# Tuning a minibinder against RecX

The target is the bacterial regulatory protein RecX.

Target sequence: MQVVNINYSKSKEVFEVVFEDETRLLLNYNIFEKYKVSVDMDFSEAEILEMKYFSDIERAKSRAINYISGKLKTKYEVRLKLKENGFAEDIIDEVLDILEKEEYLNDRVYCEIFIEDKKN

Starting minibinder: GMTIEEQKRVVRAMMRVKRDEIERIERRLEKGELGEEEVERQKRLLRIVKYQLRELEKELAEL

Here is the predicted structure of the unmutated complex.
């Protein structure tokens, strides 16, 4: 799939990568520069999905951390916030796992239920 | 909002995009494998992209 145009959206803080079939890929700065995206480049479907996946993870994580920064939230509250912002469920699941492992989330009731089930 | 440094890196990324495009156009012209009509189309595109790069350079300087 060939890139035909690139724009920057200040309001969404993303590069909008436009392909020859008029589909759009939204990339944060890190992923855009990691792949050195430019006009006339040709990306496979797999590469596009990979770029989208990692960019969506980073964008969703950043949004969640900003949401949590004022006060502690449950996994459920963070999930609802990320859904409201339009992130896919697989992205949200991964971000919640990351945030729990990095100790941004403290939802003992939810974690205790899963841990108890696995021990039995 | 974006900090000034964040704005600068975005402009620099867009400048890279334009420089890459210029390089590709120049390489096509240098090969000499294009018909005359296509050569003129590429030259016109080159002028447009070079103009866009100069506008980005001005934007960066004003930040």
């Amino acid at each position: 799939m060939q890139v035909v145009n690139i724009n920057y959206s200040k309001s969404k803080e993303v590069f909008e990568v436009v392909f020859e079939d008029e589909t759009r890929l939204l990339l944060n700065y890190n992923i855009f520069e990691k792949y050195k995206v430019s006009v006339d480049m040709d990306f496979s479907e797999a590469e596009i999905l990979e770029m989208k996946y990692f960019s969506d993870i980073e964008r969703a994580k950043s949004r969640a951390i900003n949401y949590i920064s004022g006060k502690l939230k449950t996994k459920y509250e963070v999930r609802l916030k990320l859904k409201e912002n339009g992130f896919a469920e697989d992205i949200i699941d991964e971000v919640l796992d990351i945030l729990e492992k990095e100790e941004y989330l403290n939802d003992r009731v939810y974690c205790e239920i899963f841990i108890e089930d696995k021990k039995n | 909002g974006m900090t000034i440094e964040e704005q600068k890196r975005v402009v620099r990324a867009m400048m890279r995009v334009k420089r890459d495009e210029i390089e590709r156009i120049e390489r096509r012209l240098e090969k000499g494998e294009l018909g005359e009509e296509e050569v003129e189309r590429q030259k016109r595109l080159l002028r447009i992209v070079k103009y866009q790069l100069r506008e980005l350079e001005k934007e960066l300087a004003e930040l």

None of these binders has been made or tested; all structures and binding effects are computed predictions.

## 1. Asp20→Asn and Arg28→Tyr

In silico, Asp20→Asn and Arg28→Tyr, both in the binder's first helix, should together lower affinity for the target. Asp20 rests against the target's Ser38 and hydrogen-bonds to it, while Asn20 keeps only the hydrogen bond. Arg28 forms a salt bridge with the target's Asp40, whereas the uncharged tyrosine finds no lasting partner.

The binder's Arg24 takes over the bridge to Asp40, apparently without making up the difference. Either substitution could be responsible. The starting design remains the incumbent, the best design so far.

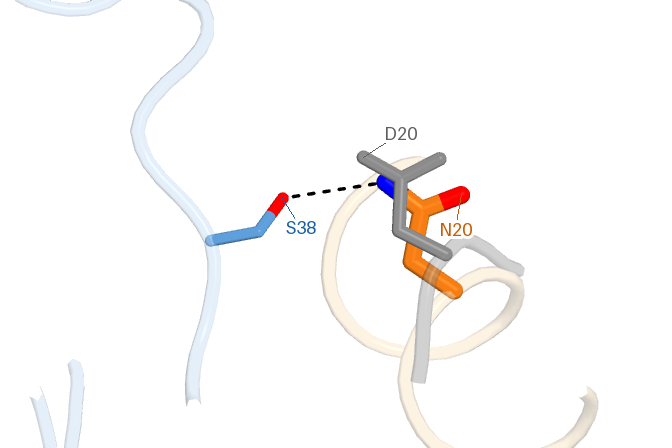
Asp20→Asn beside the target's Ser38, with the old side chain in gray, the new one in orange and the target residue in blue. Throughout, dashed lines are the polar contacts of just the one model drawn; some don't hold up in repeat predictions, and the text doesn't count them.

## 2. Glu30→Ala and Gln52→Glu

Versus the incumbent, the variant with Glu30→Ala and Gln52→Glu is predicted to bind better. Position 30 lies in the binder's first helix and position 52 in its second, and neither has a persistent contact with RecX before or after, so the contacts do not explain the gain. Alanine favors helices and might steady the fold, but its effect cannot be separated from that of Glu52. Both substitutions are carried forward.

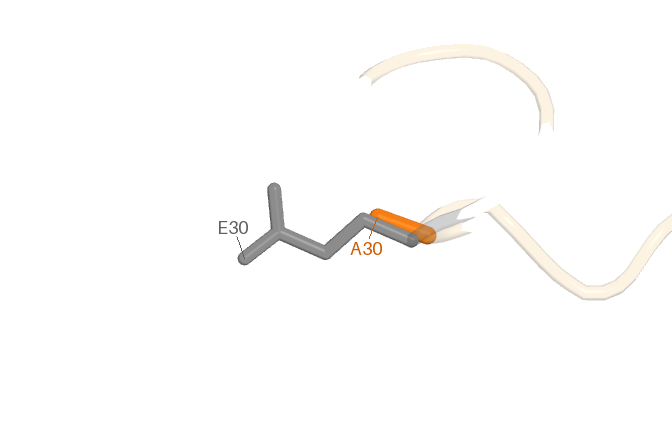
Glu30→Ala on the binder, with no target residue near enough to draw.

## 3. Ala13→Ile and Glu21→Met

With Ala13→Ile and Glu21→Met in its first helix, the binder is expected to hold the target far less avidly. In the incumbent, Ala13 nestles against the target's Phe15, Phe32 and Glu33, and Glu21 lies against the target's Val39. The variant cannot be placed reliably on RecX, so its contacts are unknown. A bulky, branched isoleucine may not fit where alanine's methyl group sits, though the methionine could also contribute. Neither is kept.

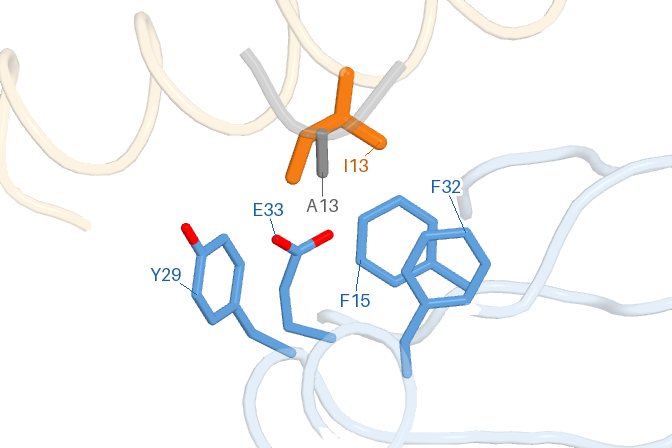
Ala13→Ile among the target's Phe15, Tyr29, Phe32 and Glu33.

## 4. Ala13→Lys

If Ala13→Lys is engineered into this binder, the target is predicted to find it a looser partner. Lysine keeps alanine's contacts, reaches the target's Tyr29 and forms a salt bridge with its Glu33. Meanwhile, the binder's Arg16 loses its own bridge to Glu33 and its hydrogen bond to the backbone of the target's Lys36, and the binder's Val10 and Met14 shift their packing.

The lysine seems to compete with Arg16, so a new salt bridge comes at the price of an established network. Ala13 stays.

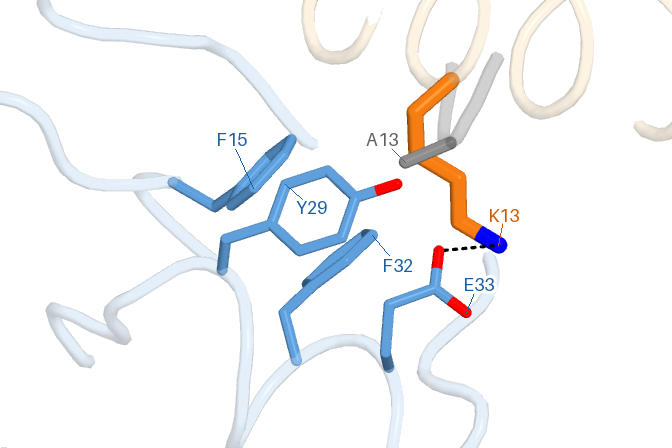
Ala13→Lys with the target's Phe15, Tyr29, Phe32 and Glu33.

## 5. Val10→Pro

Our model estimates that Val10→Pro leaves binding about the same. Like valine, proline sits against the aromatic rings of Tyr8 and Phe15 on the target's strands. Elsewhere, the binder's Met2 leaves Tyr8 and its Glu59 gains a salt bridge with the target's Lys10. Proline often disrupts helices, but here its compact nonpolar ring appears to be an adequate stand-in. With no clear gain, the incumbent keeps Val10.

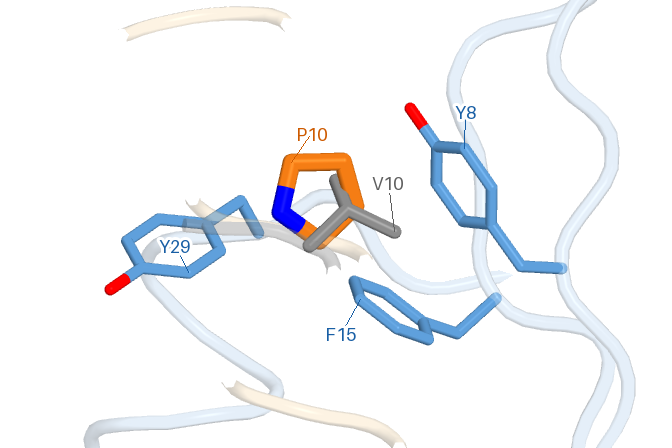
Val10→Pro near the target's Tyr8, Phe15 and Tyr29.

## 6. Ala13→Val and Arg16→Met

In silico, combining Ala13→Val with Arg16→Met should sharply lower affinity. The binder's Arg16 pairs with Glu33 on a target helix and hydrogen-bonds to the adjoining loop, at Ser38 and the backbone of Lys36 and Val37. Methionine has neither the charge nor the side-chain donors for this, and it makes no stable contact. The binder's Asp20 also lets go of Ser38.

Val13 keeps the target's Phe15 and Phe32 but trades Glu33 for Tyr29. The lost polar network is a likely cause, and extra bulk at position 13 may add to it. The pair is dropped.

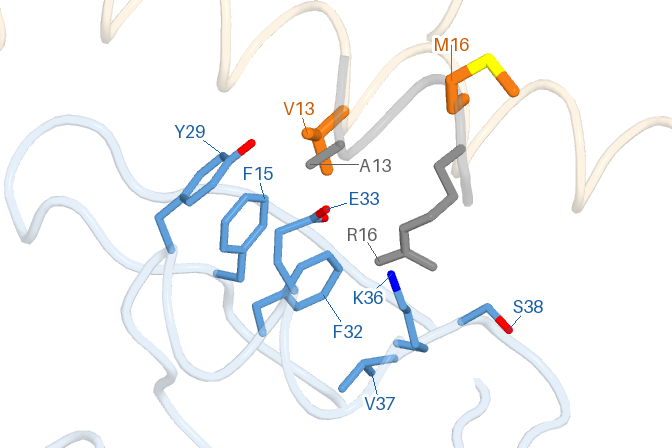
Ala13→Val and Arg16→Met with the target's Phe15, Tyr29, Phe32, Glu33 and Lys36 to Ser38.

## 7. Met14→Val

Compared with the incumbent, Met14→Val is modelled as binding worse. Met14 extends from the binder's first helix to Ile6 and Phe15 on the target's strands. The shorter valine retains Phe15 but touches Tyr8 in place of Ile6. Its neighbors rearrange too: the binder's Val10 and Ala13 both pick up the target's Tyr29 while losing Phe15 and Glu33, respectively. Being nonpolar is apparently not enough here, and methionine's reach and flexibility probably matter. Met14 is retained.

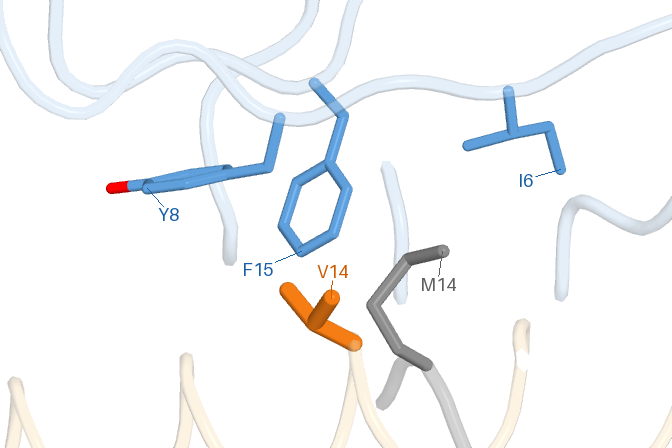
Met14→Val beside the target's Ile6, Tyr8 and Phe15.

## 8. Ala13→Gly and Arg16→Lys

With Ala13→Gly and Arg16→Lys, the binder may well bind much less avidly, according to the prediction. No trustworthy bound arrangement emerges, so any explanation rests on the incumbent's contacts. Glycine removes the methyl group that meets the target's Phe15 and Phe32, and it tends to loosen helices. Lysine preserves the positive charge but lacks arginine's broad guanidinium group, which can hydrogen-bond to widely spaced partners. Either loss could matter, and neither substitution is adopted.

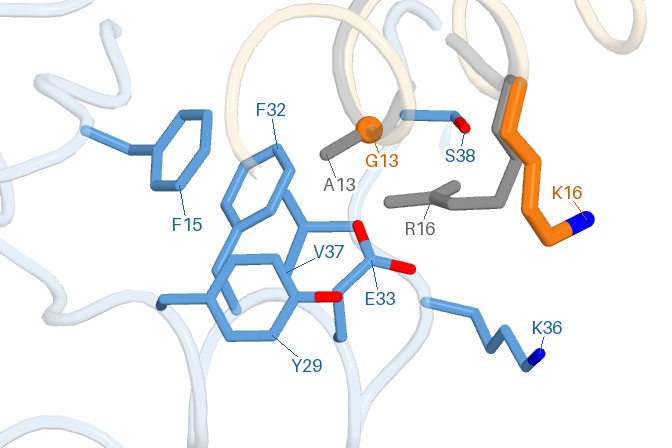
Arg16→Lys and Ala13→Gly laid onto the incumbent's pose, with the target's Phe15, Tyr29, Phe32, Glu33 and Lys36 to Ser38.

## 9. Arg9→Met and Glu26→Arg

If Arg9→Met and Glu26→Arg are built into the first helix, the target is expected to find the binder an essentially unchanged partner. Met9 leans on the target's Tyr29 just as Arg9 does, which suggests that this contact uses the length of the side chain more than its charge. Binder position 26 has no lasting contact with RecX whether it is negative or positive. The incumbent stands.

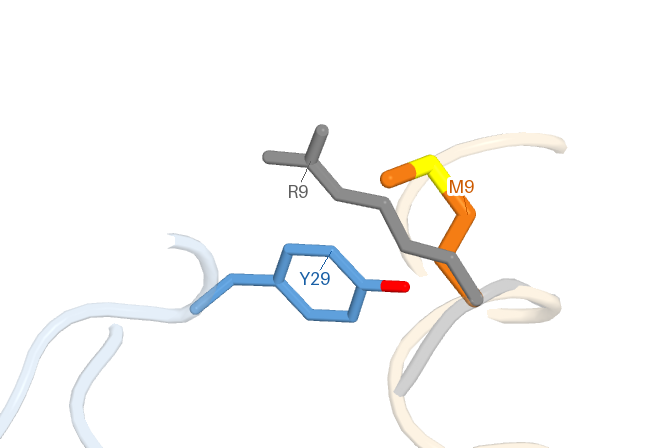
Arg9→Met next to the target's Tyr29.

## 10. Gly1→Trp

Our model estimates that Gly1→Trp makes little difference to binding. Gly1, in the loop at the binder's N-terminus, only grazes the target's Glu13. Trp1 forms a hydrogen bond to that residue through its backbone, but the large indole ring finds nothing to settle against. A bond at a presumably mobile, solvent-exposed chain end may be worth little. Gly1 stays.

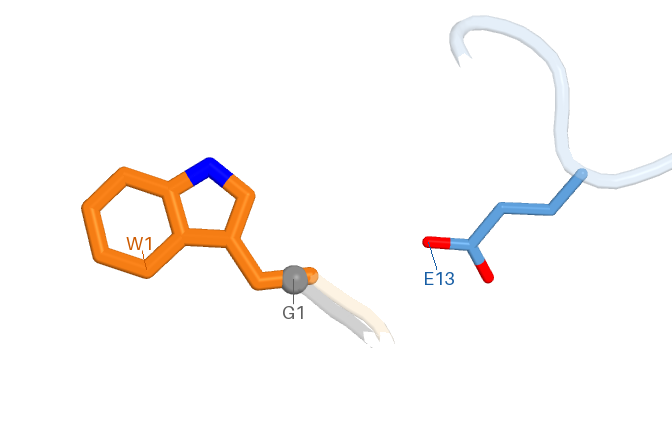
Gly1→Trp beside the target's Glu13.

## 11. Val10→Gly and Asp20→Asn

In silico, Val10→Gly together with Asp20→Asn should reduce affinity. Without a side chain, binder position 10 hardly reaches the target's Tyr8 and Phe15, and Asn20 only brushes the target's Ser38, with no hydrogen bond. Among other shifts, the binder's Glu6 comes close to the target's Glu13, a like charge.

Valine and proline both cover the aromatic patch, so uncovering it is a plausible cost. However, Asp20→Asn also appears in the first variant, and neither result isolates it. Both substitutions are set aside.

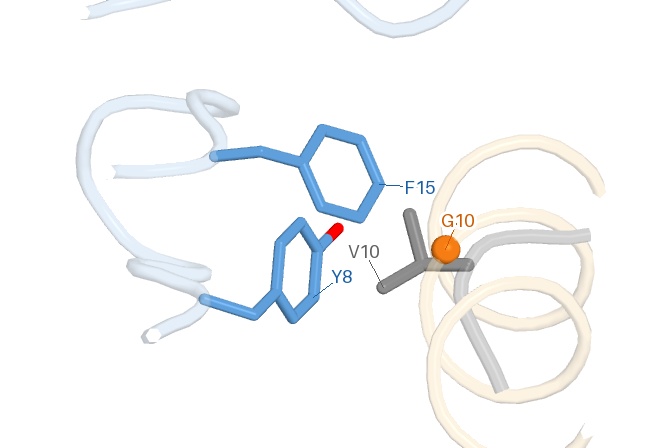
Val10→Gly opposite the target's Tyr8 and Phe15.

## 12. Glu21→Gln

Versus the incumbent, Glu21→Gln is computed to bind better. Glutamate and glutamine both rest on Val39 in the target's loop, so the contact alone does not account for the difference. The two are nearly the same shape, but glutamine is neutral. It may be easier to place against a nonpolar valine, particularly with the target's acidic Asp40 next in the chain. Gln21 joins Ala30 and Glu52 in the new incumbent.

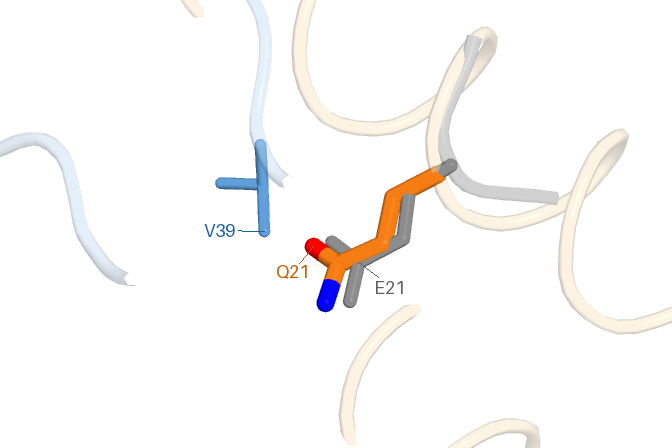
Glu21→Gln against the target's Val39.

## 13. Arg16→Tyr

With Arg16→Tyr, the binder is predicted to engage the target less avidly. Tyrosine keeps neither arginine's salt bridge to the target's Glu33 nor its hydrogen bonds to Lys36, Val37 and Ser38. The binder's Ala13 also slips off Glu33, and its Asp20 no longer packs against Ser38. Arginine does sit near the like charge of Lys36, but any relief from removing it seems outweighed, perhaps because a rigid, neutral ring cannot follow this polar site. Arg16 is kept.

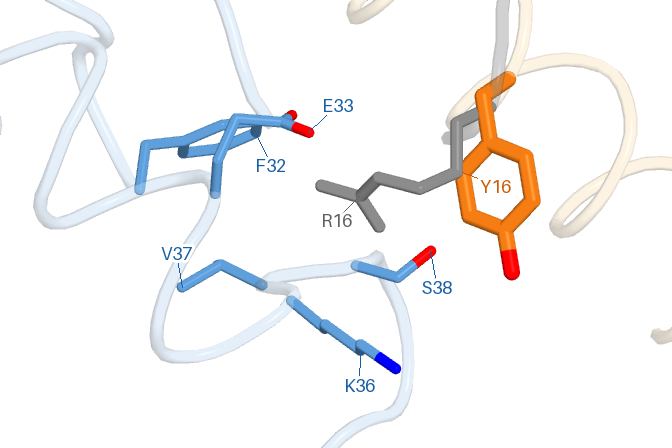
Arg16→Tyr with the target's Phe32, Glu33, Lys36, Val37 and Ser38.

## 14. Met14→Asp

If Met14→Asp is introduced, the target is expected to find the binder a far looser partner. Aspartate loses the target's Ile6 and scarcely meets its Phe15, while the binder's Met2 comes away from the target's Glu13. A short, charged side chain is costly to shield from water against a hydrophobic surface. That would explain why the predicted penalty is larger than for valine, which at least supplies nonpolar packing. The incumbent is unchanged.

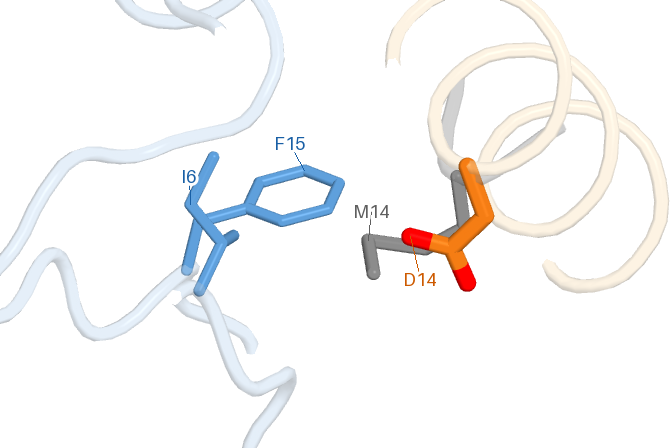
Met14→Asp facing the target's Ile6 and Phe15.

## 15. Arg16→Asn

Our model estimates that Arg16→Asn diminishes binding. Asparagine can donate hydrogen bonds, yet it holds on to nothing in RecX, probably because it is too short and carries no charge. The binder's Asp20 loses its grip on the target's Ser38, and its Ala13 loses the target's Glu33. New contacts from the binder's Arg24 and Glu59 to the target's Asp40 and Lys10, respectively, do not appear to compensate. The variant is discarded.

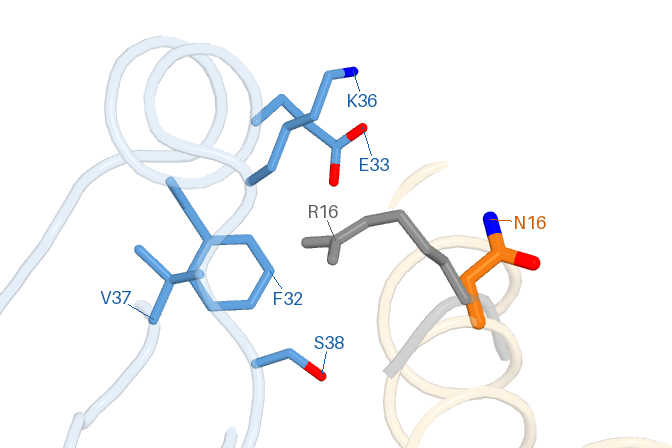
Arg16→Asn near the target's Phe32, Glu33, Lys36, Val37 and Ser38.

## 16. Arg16→Ile

In silico, Arg16→Ile should weaken affinity for the target. Isoleucine gives up arginine's salt bridge and hydrogen bonds and gains no steady packing in return, even with the target's Phe32 nearby. Again the binder's Ala13 and Asp20 part from the target's Glu33 and Ser38. A branched hydrocarbon presumably has little to offer a carboxylate and a row of backbone carbonyls, and the incumbent stays.

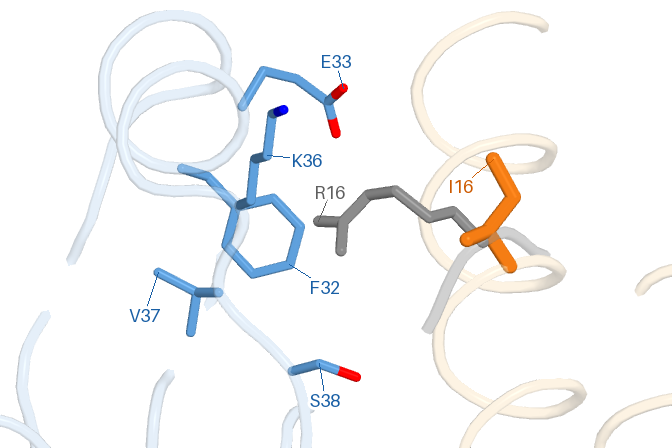
Arg16→Ile alongside the target's Phe32, Glu33, Lys36, Val37 and Ser38.

## 17. Arg16→Met

Against the incumbent, Arg16→Met alone is predicted to bind worse. Methionine is long and flexible, but it too forms no persistent contact, and the binder's Ala13 and Asp20 suffer the same losses as with isoleucine. Length without arginine's polar tip seems insufficient.

The drop is smaller than when Ala13→Val accompanies this substitution. That hints at a separate cost for valine, although the two variants start from different incumbents. Arg16 remains.

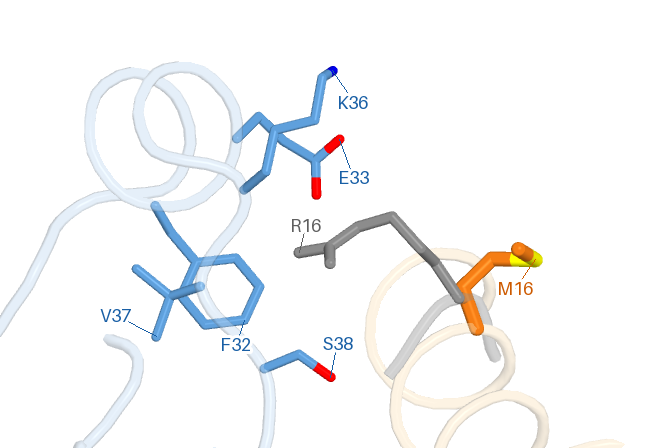
Arg16→Met with the target's Phe32, Glu33, Lys36, Val37 and Ser38.

## The resulting design

The best design overall carries Glu21→Gln, Glu30→Ala and Gln52→Glu. It is predicted to bind far better than the starting design, and its interface is modelled with confidence.

Final sequence: GMTIEEQKRVVRAMMRVKRDQIERIERRLAKGELGEEEVERQKRLLRIVKYELRELEKELAEL

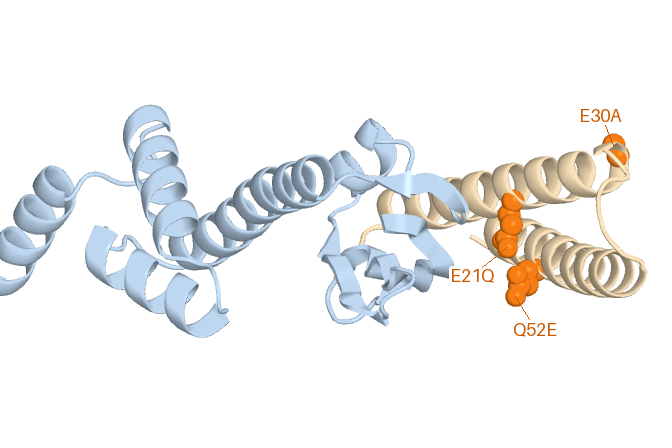
The whole final complex, with the target in pale blue, the binder in pale orange and the side chains that differ from the start as orange spheres.

## What RecX wants from a binder

The predictions favor a helix that presents a nonpolar patch followed by a polar one. In the first, the binder's Val10, Ala13, Met14 and Val17 cover the target's Ile6, Tyr8, Phe15 and Phe32. Position 10 accepts a compact nonpolar residue, either valine or proline. Position 13 does best with a small alanine, though only lysine is tried there on its own, and position 14 prefers a long, flexible hydrophobic side chain.

The polar patch centers on the binder's Arg16, whose charge, reach and hydrogen-bond donors link the target's Glu33 to its loop from Lys36 to Ser38. Further along, the binder's Asp20 holds Ser38, its Gln21 and Arg24 meet Val39, and its Arg28 pairs with Asp40. Neutral glutamine is favored over glutamate at position 21, while the case for Asp20 and Arg28 rests only on paired substitutions. Ala30 and Glu52 are favored together, away from the interface, and positions 1, 9 and 26 tolerate the changes tried.

The predictions argue against replacing Arg16, crowding it or competing with it from position 13, and putting a short or acidic side chain at position 14.